Tuning a nanobody against a RelE/StbE family toxin

The target is a RelE/StbE family addiction module toxin from Bacteroidota.

Target sequence: MNSFEEEEIIFDVVATVAFKKDKKRYSKSSKKIEKVSVIDILQRKGVEGIPNEMKPHYLKGQYKDCLVCHIEGDFLIIWIQDNEEKVIYLMRLGSHSELFK

Starting nanobody, numbered sequentially along the chain: QVQLVETGGGLVQPGGSLRLSCTASGFTIDDASMRWVRQAPGKGLEWLSGIGVLTDYKTYADSVKGRFTISRDNAKNTLYLQMNSLQPDDTAVYFCAARYLEEDGEGPPSSRKVYWGQGTQVTVSS

Predicted complex (target, then binder):
Amino acid sequence: MNSFEEEEIIFDVVATVAFKKDKKRYSKSSKKIEKVSVIDILQRKGVEGIPNEMKPHYLKGQYKDCLVCHIEGDFLIIWIQDNEEKVIYLMRLGSHSELFK
Amino acid sequence: QVQLVETGGGLVQPGGSLRLSCTASGFTIDDASMRWVRQAPGKGLEWLSGIGVLTDYKTYADSVKGRFTISRDNAKNTLYLQMNSLQPDDTAVYFCAARYLEEDGEGPPSSRKVYWGQGTQVTVSS
Repeated sequence: MNSFEEEEIIFDVVATVAFKKDKKRYSKSSKKIEKVSVIDILQRKGVEGIPNEMKPHYLKGQYKDCLVCHIEGDFLIIWIQDNEEKVIYLMRLGSHSELFK
Repeated sequence: QVQLVETGGGLVQPGGSLRLSCTASGFTIDDASMRWVRQAPGKGLEWLSGIGVLTDYKTYADSVKGRFTISRDNAKNTLYLQMNSLQPDDTAVYFCAARYLEEDGEGPPSSRKVYWGQGTQVTVSS
């Protein structure tokens, strides 16, 4: 038996009103956040668990101190990671044009 | 106001089963990081199980894995813990707990509080 056992949750993940509204726009889409493992990765490992091909990085400007990654193509998730309290704040979800107006 | 109320505790014989309920008011449990924790007599808090926000990903402490099952019913705003194969060392007060984001309009968002229920007693005895 190897390390395929269920990993311990490291972060509490919470969602802003803005994120919930964004998520609702995609509720019937093939791009549903529920159909991708990104939230599960954030809960278990935070940004350190996000694959490099998803291009995790810090933002500047209006989203200063936020992290972002590409779930797929132009489908982005933006969050704040508090390593001291072990909390992730899900901030926004959507396309580049929706999130960076 | 935010409130969590646990029910379903009681006296059960070894090998028995109970289902605990935790009904939330003041927030939607789908928006919170939810978990079950217990405290045996004279002992500290022991985390048992958790379910994350916006997913059905579930985690369990090794001490209860295979015997306990966490679930939620968003329509009833209720978190459950199904406990099977109970033994005397499962005797404890069982709490549900939540971390819920409060957006108070000023500053960056923060989740400063973990909300606790008052607990429900589970006693496993012959």

All structures and binding outcomes here are computational predictions, and none has been measured.

After the binder swaps Val53 to Phe, Arg99 to His and Leu101 to Met, the first mutant is predicted to hold the target far more loosely than the starting design, which remains the running best. Originally, Val53 in CDR2 rests on target Val13. In CDR3, Arg99 forms a salt bridge with target Asp12, and Leu101 lies against target Val14, Thr16 and Tyr89. The mutant cannot be placed reliably, so we cannot tell which swap does the damage.

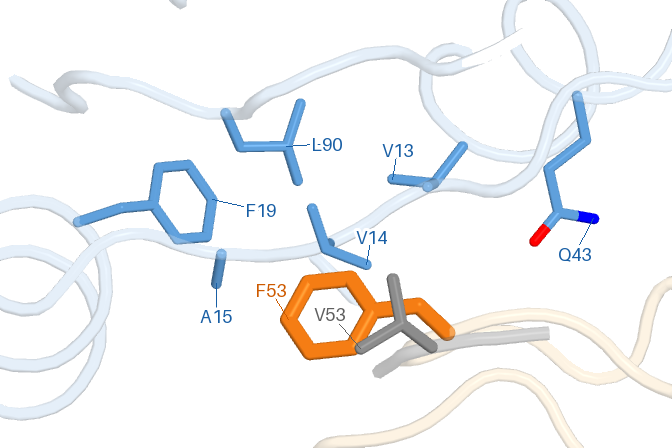
Binder Val53 to Phe near target Val13, Val14 and Phe19, with the old side chain gray, the new one orange and target residues blue. The close-ups each come from a single predicted structure, whose polar contacts are dashed; a bond that most other predictions lack is treated as absent in the text.

The next mutant combines Lys58 to Pro with Leu101 to Tyr. Predicted binding is diminished, and neither is kept. Binder Lys58 has no stable contact to lose, but proline could strain CDR2, and tyrosine may fit poorly where leucine meets target Val14 and Tyr89. Without a trustworthy pose, both ideas remain guesses.

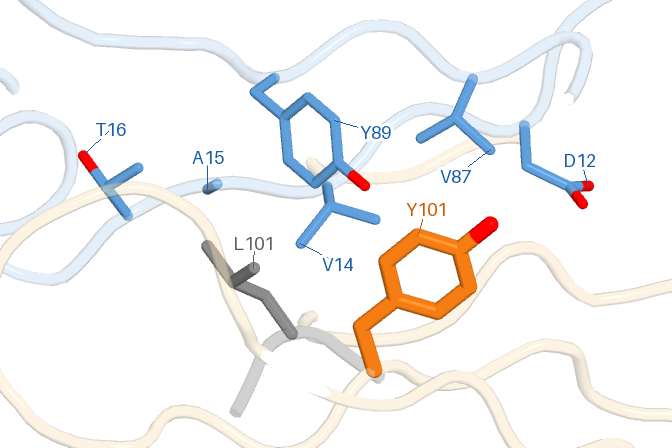
Binder Leu101 to Tyr, with target Val14, Thr16 and Tyr89.

Predicted affinity after Leu54 to Val and Arg112 to Ser is improved, and this mutant becomes the running best. The smaller Val54 stays against target Lys23 and Ile39 but gives up Phe19. In CDR3, where Arg112 had no consistent partner, Ser112 settles against target Tyr89 and hydrogen bonds to it through backbone and side chain. That looks like the source of the gain, though the swaps are not separated.

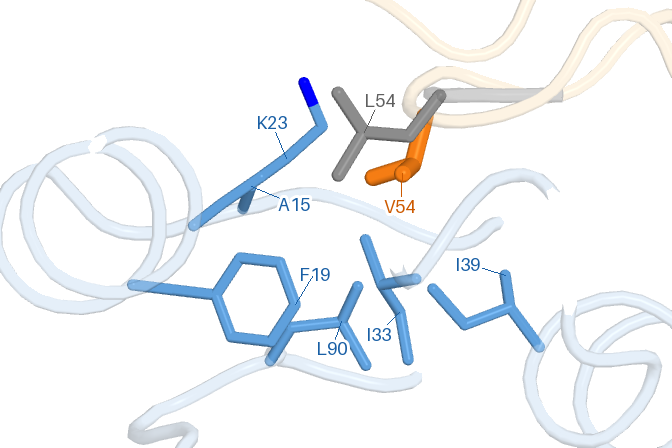
Binder Leu54 to Val, with target Phe19, Lys23 and Ile39.

After Ser33 to Ala, Val53 to Thr and Pro109 to Arg, the binder is expected to hold on more tightly, and all three carry forward. Ala33 in CDR1 still touches target Asp12. Thr53 resembles valine in shape but adds a hydroxyl, and both that group and its main chain hydrogen bond to the backbone of target Val13, in a strand. Binder Val54 also reaches target Phe19. These gains apparently outweigh the costs: Arg109 only grazes target Ile80, where proline covered Thr16, Tyr89 and Met91, and binder Ser112 loses its backbone bond.

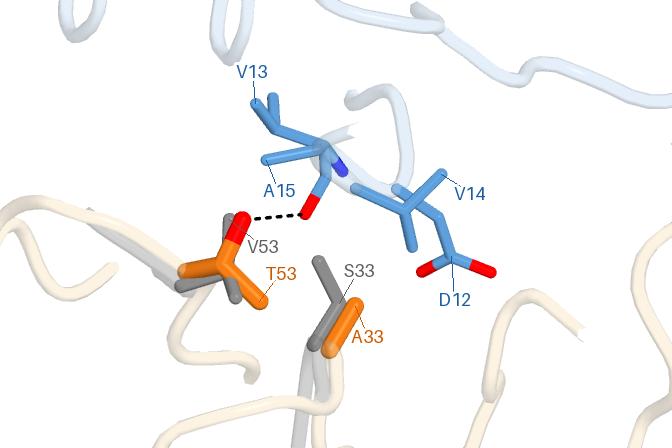
Binder Val53 to Thr and Ser33 to Ala, with target Asp12, Val13 and Val14.

Here we examine Ala33 to Ser, Val54 to Phe and Ser112 to Arg. Computed binding is greatly diminished, so the running best stands. Ser33 adds a hydrogen bond to target Asp12, and Phe54 reaches target Ala15 and Lys20 while leaving Ile39. But Arg112 lets go of target Tyr89, and binder Thr53 loses its main-chain pairing with target Val13. The new contacts seem a poor exchange for those bonds.

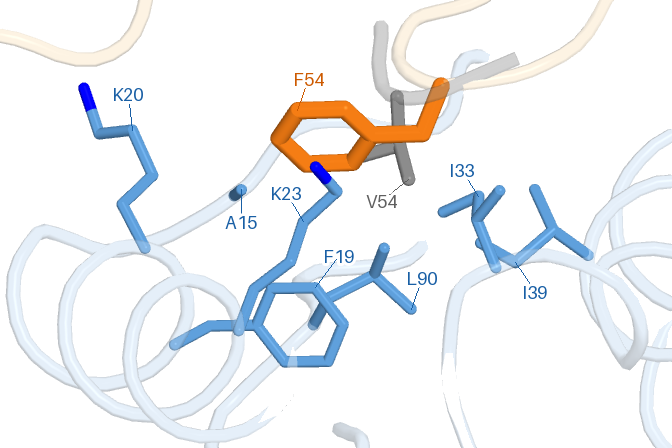
Binder Val54 to Phe, with target Ala15, Phe19, Lys20, Lys23 and Ile39.

Modelled affinity after Arg35 to Met, Arg109 to His and Ser112 to Tyr is sharply reduced, and the mutant is dropped. Methionine cannot replace the salt bridge from Arg35 in CDR1 to target Asp12, and tyrosine is much bulkier than the serine bonded to target Tyr89. Arg109 had little contact to lose. No dependable pose emerges, so this reasoning rests on the old contacts alone.

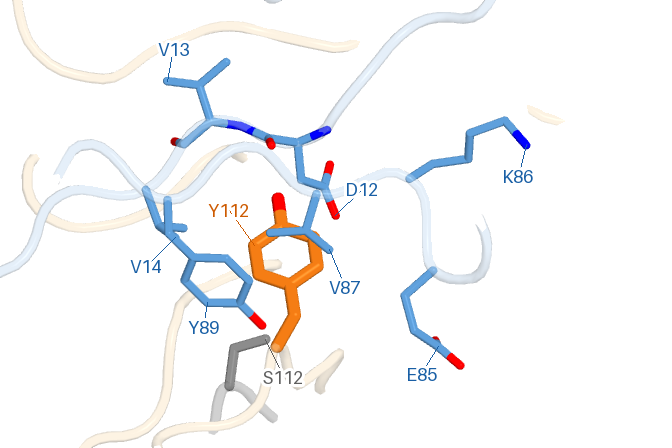
Binder Ser112 to Tyr, laid onto the earlier design's pose, with target Val87 and Tyr89.

After Ala33 to Ile and Ile51 to Leu, the predicted hold is looser than that of the running best, and both are discarded. Ile33 spreads from target Asp12 onto Val13 and Val14, while Leu51 loses a faint touch on target Gln43. Binder Thr53 loses its main-chain bond and Val54 leaves target Phe19, suggesting that bulk at position 33 may nudge CDR2 out of place.

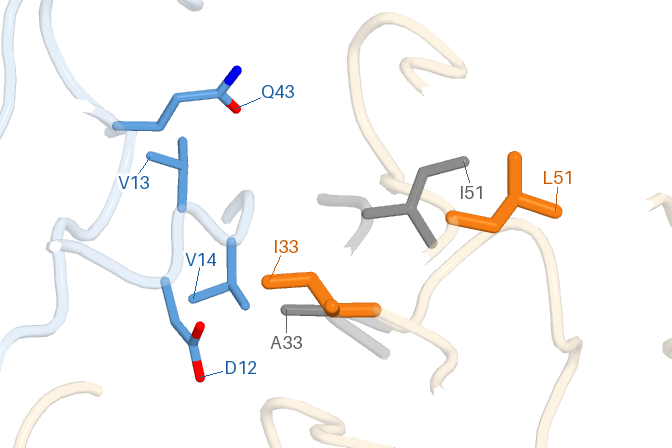
Binder Ala33 to Ile and Ile51 to Leu, with target Asp12, Val13, Val14 and Gln43.

Now take Tyr57 to Gly, Glu106 to Pro and Ser110 to Glu. Predicted binding is enhanced, giving a new running best. Tyr57 lay along the target helix at Asp40, Gln43 and Arg44, hydrogen bonding to the last. Gly57 instead bonds through its backbone to target Gln43, which binder Thr59 now also touches, so removing the ring may let CDR2 sit closer. Neither Pro106 nor Glu110 makes a lasting contact, yet their loop changes partners: Pro108 meets target Tyr89, Arg109 pairs with target Asp82, and Glu103 loses its bond to target Val17.

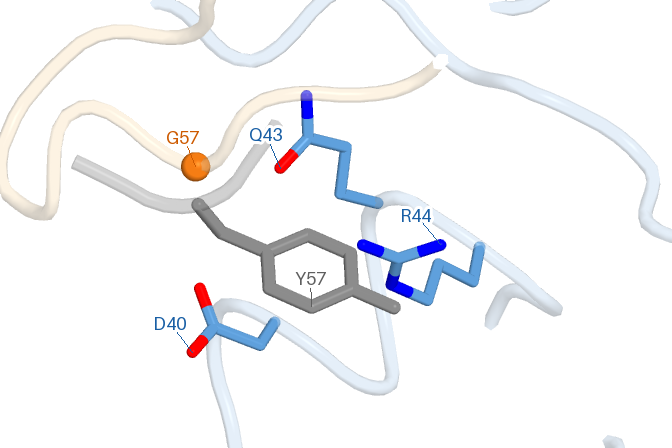
Binder Tyr57 to Gly, with target Asp40, Gln43 and Arg44.

Expected affinity after Arg99 to Phe, Arg109 to Lys and Ser112 to Ala is greatly reduced, and none is retained. Phe99 lies against target Glu85 and Val87 but has no charge to offer Asp12. Lys109 loses the salt bridge to target Asp82, and Ala112 touches target Tyr89 without the hydrogen bond. The whole pose shifts, plausibly because several polar anchors go at once.

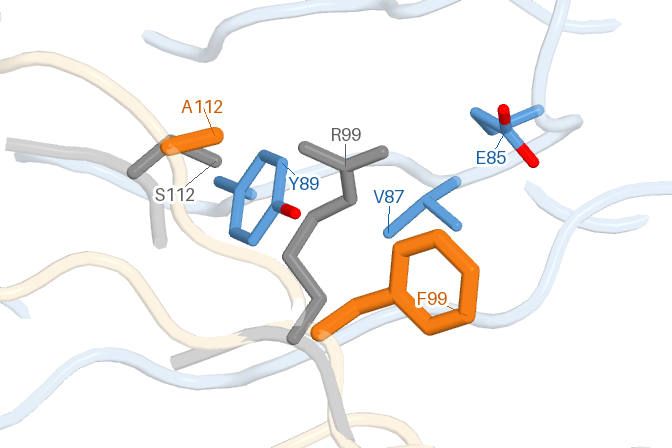
Binder Arg99 to Phe and Ser112 to Ala, with the old binder laid onto the new pose beside target Glu85, Val87 and Tyr89.

After Arg35 to Leu and Gly57 to Asn, the binder is modelled as holding far more loosely, and the running best is unchanged. Asn57 still offers target Gln43 a hydrogen bond and also touches Asp40. Leu35, however, only brushes target Asp12, where arginine formed a salt bridge. That missing charge pair is the likelier cause.

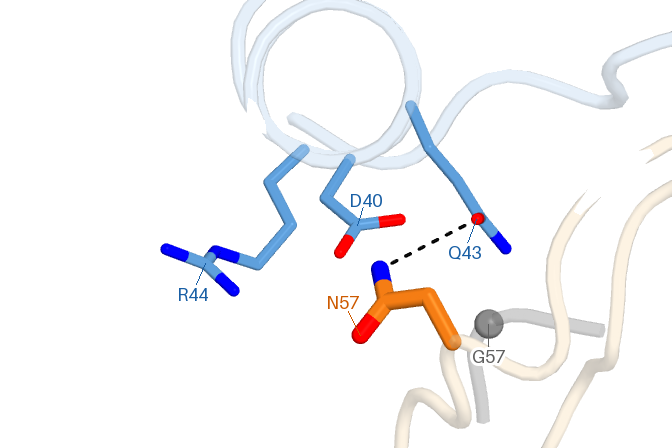
Binder Gly57 to Asn, with target Asp40, Gln43 and Arg44.

Here the swaps are Asp31 to Ile and Thr59 to Glu. Computed binding is diminished, and the pair is set aside. Ile31 trades a salt bridge with target Lys20 for packing and a main-chain bond to target Ala15, while binder Asp30 takes over the bridge. Glu59 has no such compensation: it abandons threonine's contacts with target Ile10, Gln43 and Arg44 and sits near target Glu8, which probably repels it.

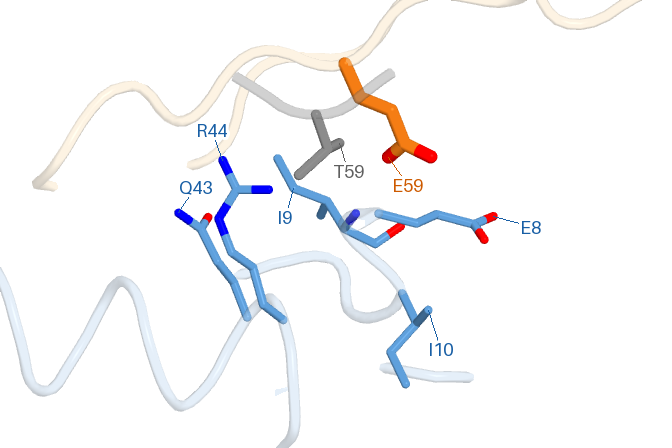
Binder Thr59 to Glu, with target Glu8, Ile10, Gln43 and Arg44.

Predicted affinity after Thr53 to Val, Val54 to Phe and Lys58 to Thr is reduced, so these go no further. Val53 touches target Val13 without threonine's hydrogen bonds. Phe54 again leaves target Ile39, this time reaching Ala15 and Ile33, and binder Thr55 and Ser112 lose their bonds to target Asp40 and Tyr89, respectively. Thr58 preserves a backbone bond to target Arg44, which puts suspicion on the other swaps.

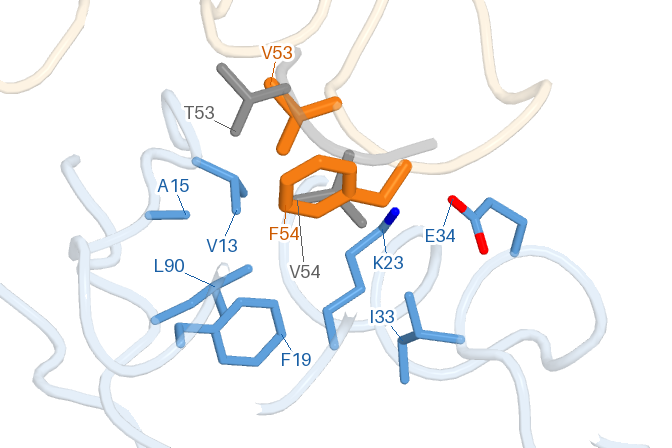
Binder Val54 to Phe and Thr53 to Val, with target Val13, Ala15, Phe19 and Ile33.

After Leu101 to Asp and Glu103 to His, the expected hold is far looser, and the mutant is rejected. Asp101 keeps target Thr16 and Tyr89 but loses Val14, and a carboxylate is probably costly to bury on this largely nonpolar patch. His103 also drops glutamate's contact with target Val17, and binder Pro108 comes away from target Tyr89 and Met91.

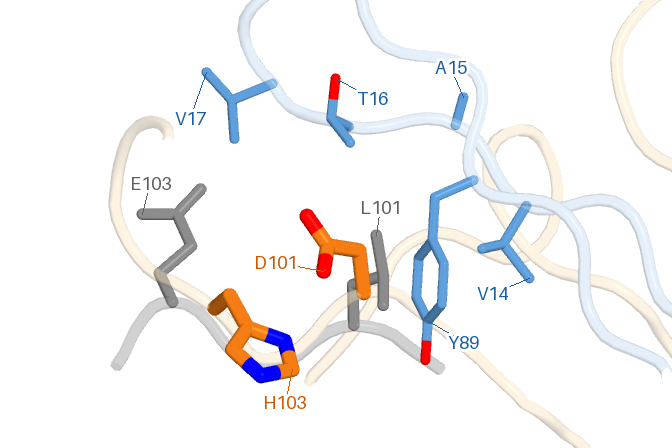
Binder Leu101 to Asp and Glu103 to His, with target Val14, Thr16, Val17 and Tyr89.

Consider next Gly57 to Ser with Arg99 to His. Modelled binding is strongly diminished, and neither stays. His99 still touches target Asp12, Val14 and Val87, but offers Asp12 a hydrogen bond in place of a salt bridge. A shorter, mostly neutral side chain seems a poor substitute. Ser57 may contribute too, since it bonds to target Asp40 instead of Gln43, and binder Thr53 and Ser112 also lose hydrogen bonding.

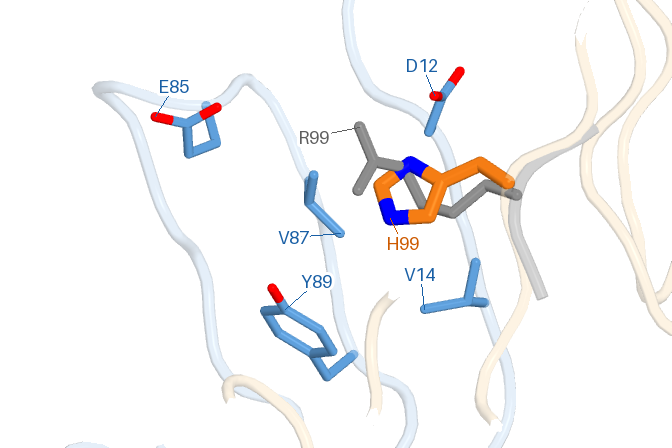
Binder Arg99 to His, with target Asp12, Val14 and Val87.

Computed affinity after Tyr100 to Phe and Gly107 to Asp is improved, making this the running best. Neither position had a steady partner, and even now Phe100 only skims target Val14, as Asp107 does target Ile80. Nearby, binder Asp104 gains target Val17 and Pro108 gains target Thr16 and Ile80, while Arg109 loses its bridge to target Asp82. CDR3 may be better seated, but the swapped residues' own contacts do not explain the result.

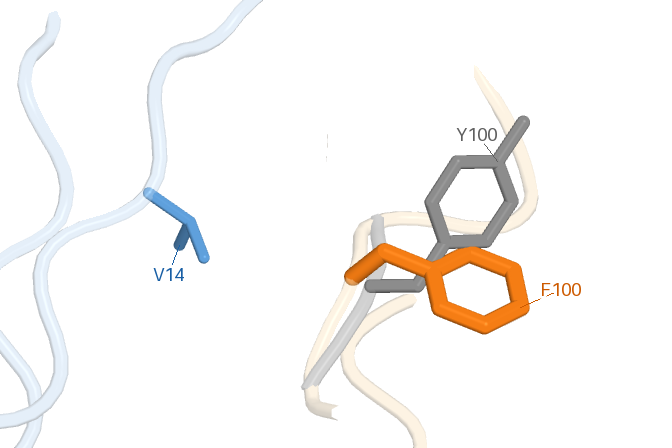
Binder Tyr100 to Phe, with target Val14.

After Gly52 to Leu and Phe100 to Met, the binder is predicted to hold more loosely, and both swaps are dropped. Leu52 presses against target Val13, Ile39 and Gln43, where glycine made little contact, and Met100 loses the light touch on target Val14. Binder Thr53 loses its hydrogen bonding to target Val13, so leucine may be wedging the loop off the strand.

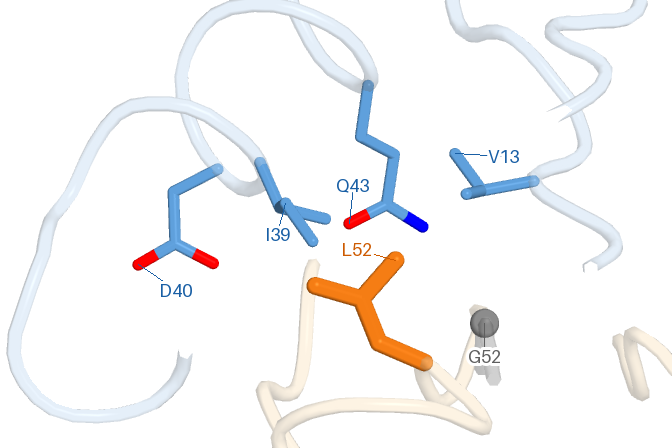
Binder Gly52 to Leu, with target Val13, Ile39 and Gln43.

Here we look at Asp31 to Ile, Thr55 to Pro and Asp104 to Gly. Expected binding is diminished, and the running best holds. Ile31 forfeits the salt bridge to target Lys20, Pro55 keeps target Ile39 but cannot donate a hydrogen bond to Asp40, and Gly104 leaves target Val17. Binder Thr53 loses its main-chain pairing as well. Any of these losses could contribute.

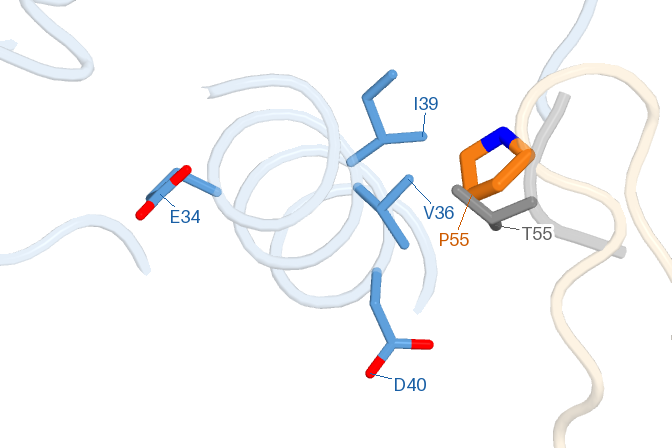
Binder Thr55 to Pro, with target Ile39 and Asp40.

Predicted affinity after Thr53 to Leu and Arg99 to Thr is greatly reduced, and the mutant is not kept. Leu53 contacts target Val14 and Ala15 but no longer bonds to Val13. Arg99 had been bridging target Asp12 and Glu85, whereas the short, neutral Thr99 reaches only Asp12, with a hydrogen bond. Binder Gly57 also loses its bond to target Gln43, so both loops probably suffer.

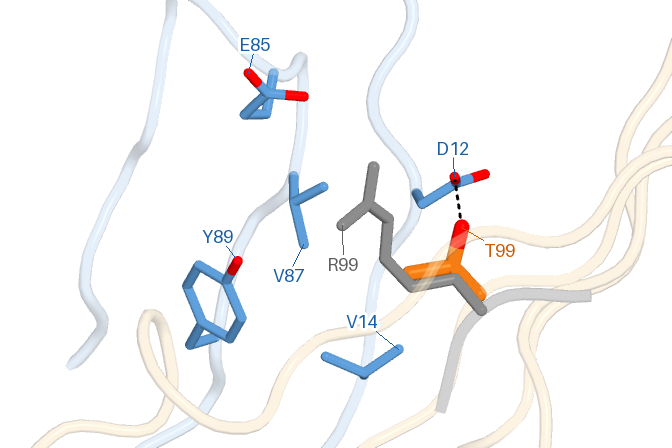
Binder Arg99 to Thr, with target Asp12, Glu85 and Val87.

The best design overall is the one completed by Tyr100 to Phe and Gly107 to Asp. It also carries Ala33, Thr53, Val54, Gly57, Pro106, Arg109, Glu110 and Ser112 from earlier swaps. Its interface is modelled with confidence, and it is predicted to bind far better than the start.

Final sequence: QVQLVETGGGLVQPGGSLRLSCTASGFTIDDAAMRWVRQAPGKGLEWLSGIGTVTDGKTYADSVKGRFTISRDNAKNTLYLQMNSLQPDDTAVYFCAARFLEEDGPDPRESSKVYWGQGTQVTVSS

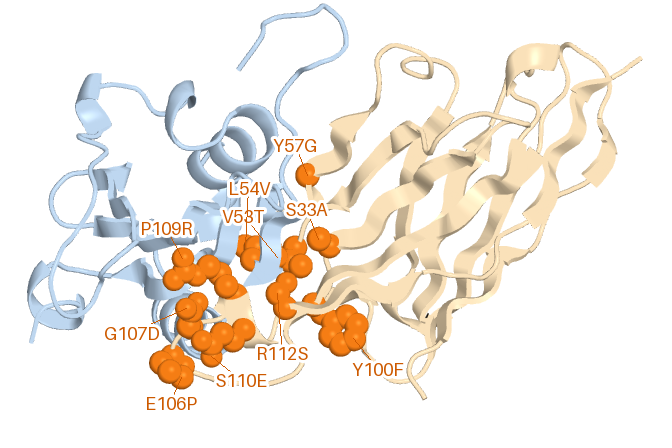
The whole final complex, with the target pale blue, the binder pale orange and side chains that differ from the start as orange spheres.

For this target, the predictions favor arginines at binder positions 35 and 99, converging on target Asp12. Every mutant that replaces either fares far worse, though always alongside other swaps. Nearby, they favor a small residue such as alanine at 33 and an aspartate at 31 facing target Lys20.

In CDR2, they favor compact side chains that let the backbone approach. Thr53 hydrogen bonds to the target strand at Val13, Val54 fits among target Phe19, Lys23, Ile39 and Leu90, and Thr55, Gly57, the Lys58 backbone and Thr59 follow the target helix from Ile39 to Arg44. In CDR3, they favor nonpolar Leu101 and Pro108 over the surface around target Thr16 and Tyr89, with a small hydroxyl side chain at 112 bonding to that tyrosine.

The predictions argue against neutral replacements for the key arginines, acidic residues at binder positions 59 and 101, and added bulk at 33, 52 or 54, where new packing repeatedly comes with lost hydrogen bonding to target Val13. Since every mutant combines swaps, these preferences for single positions remain inferences.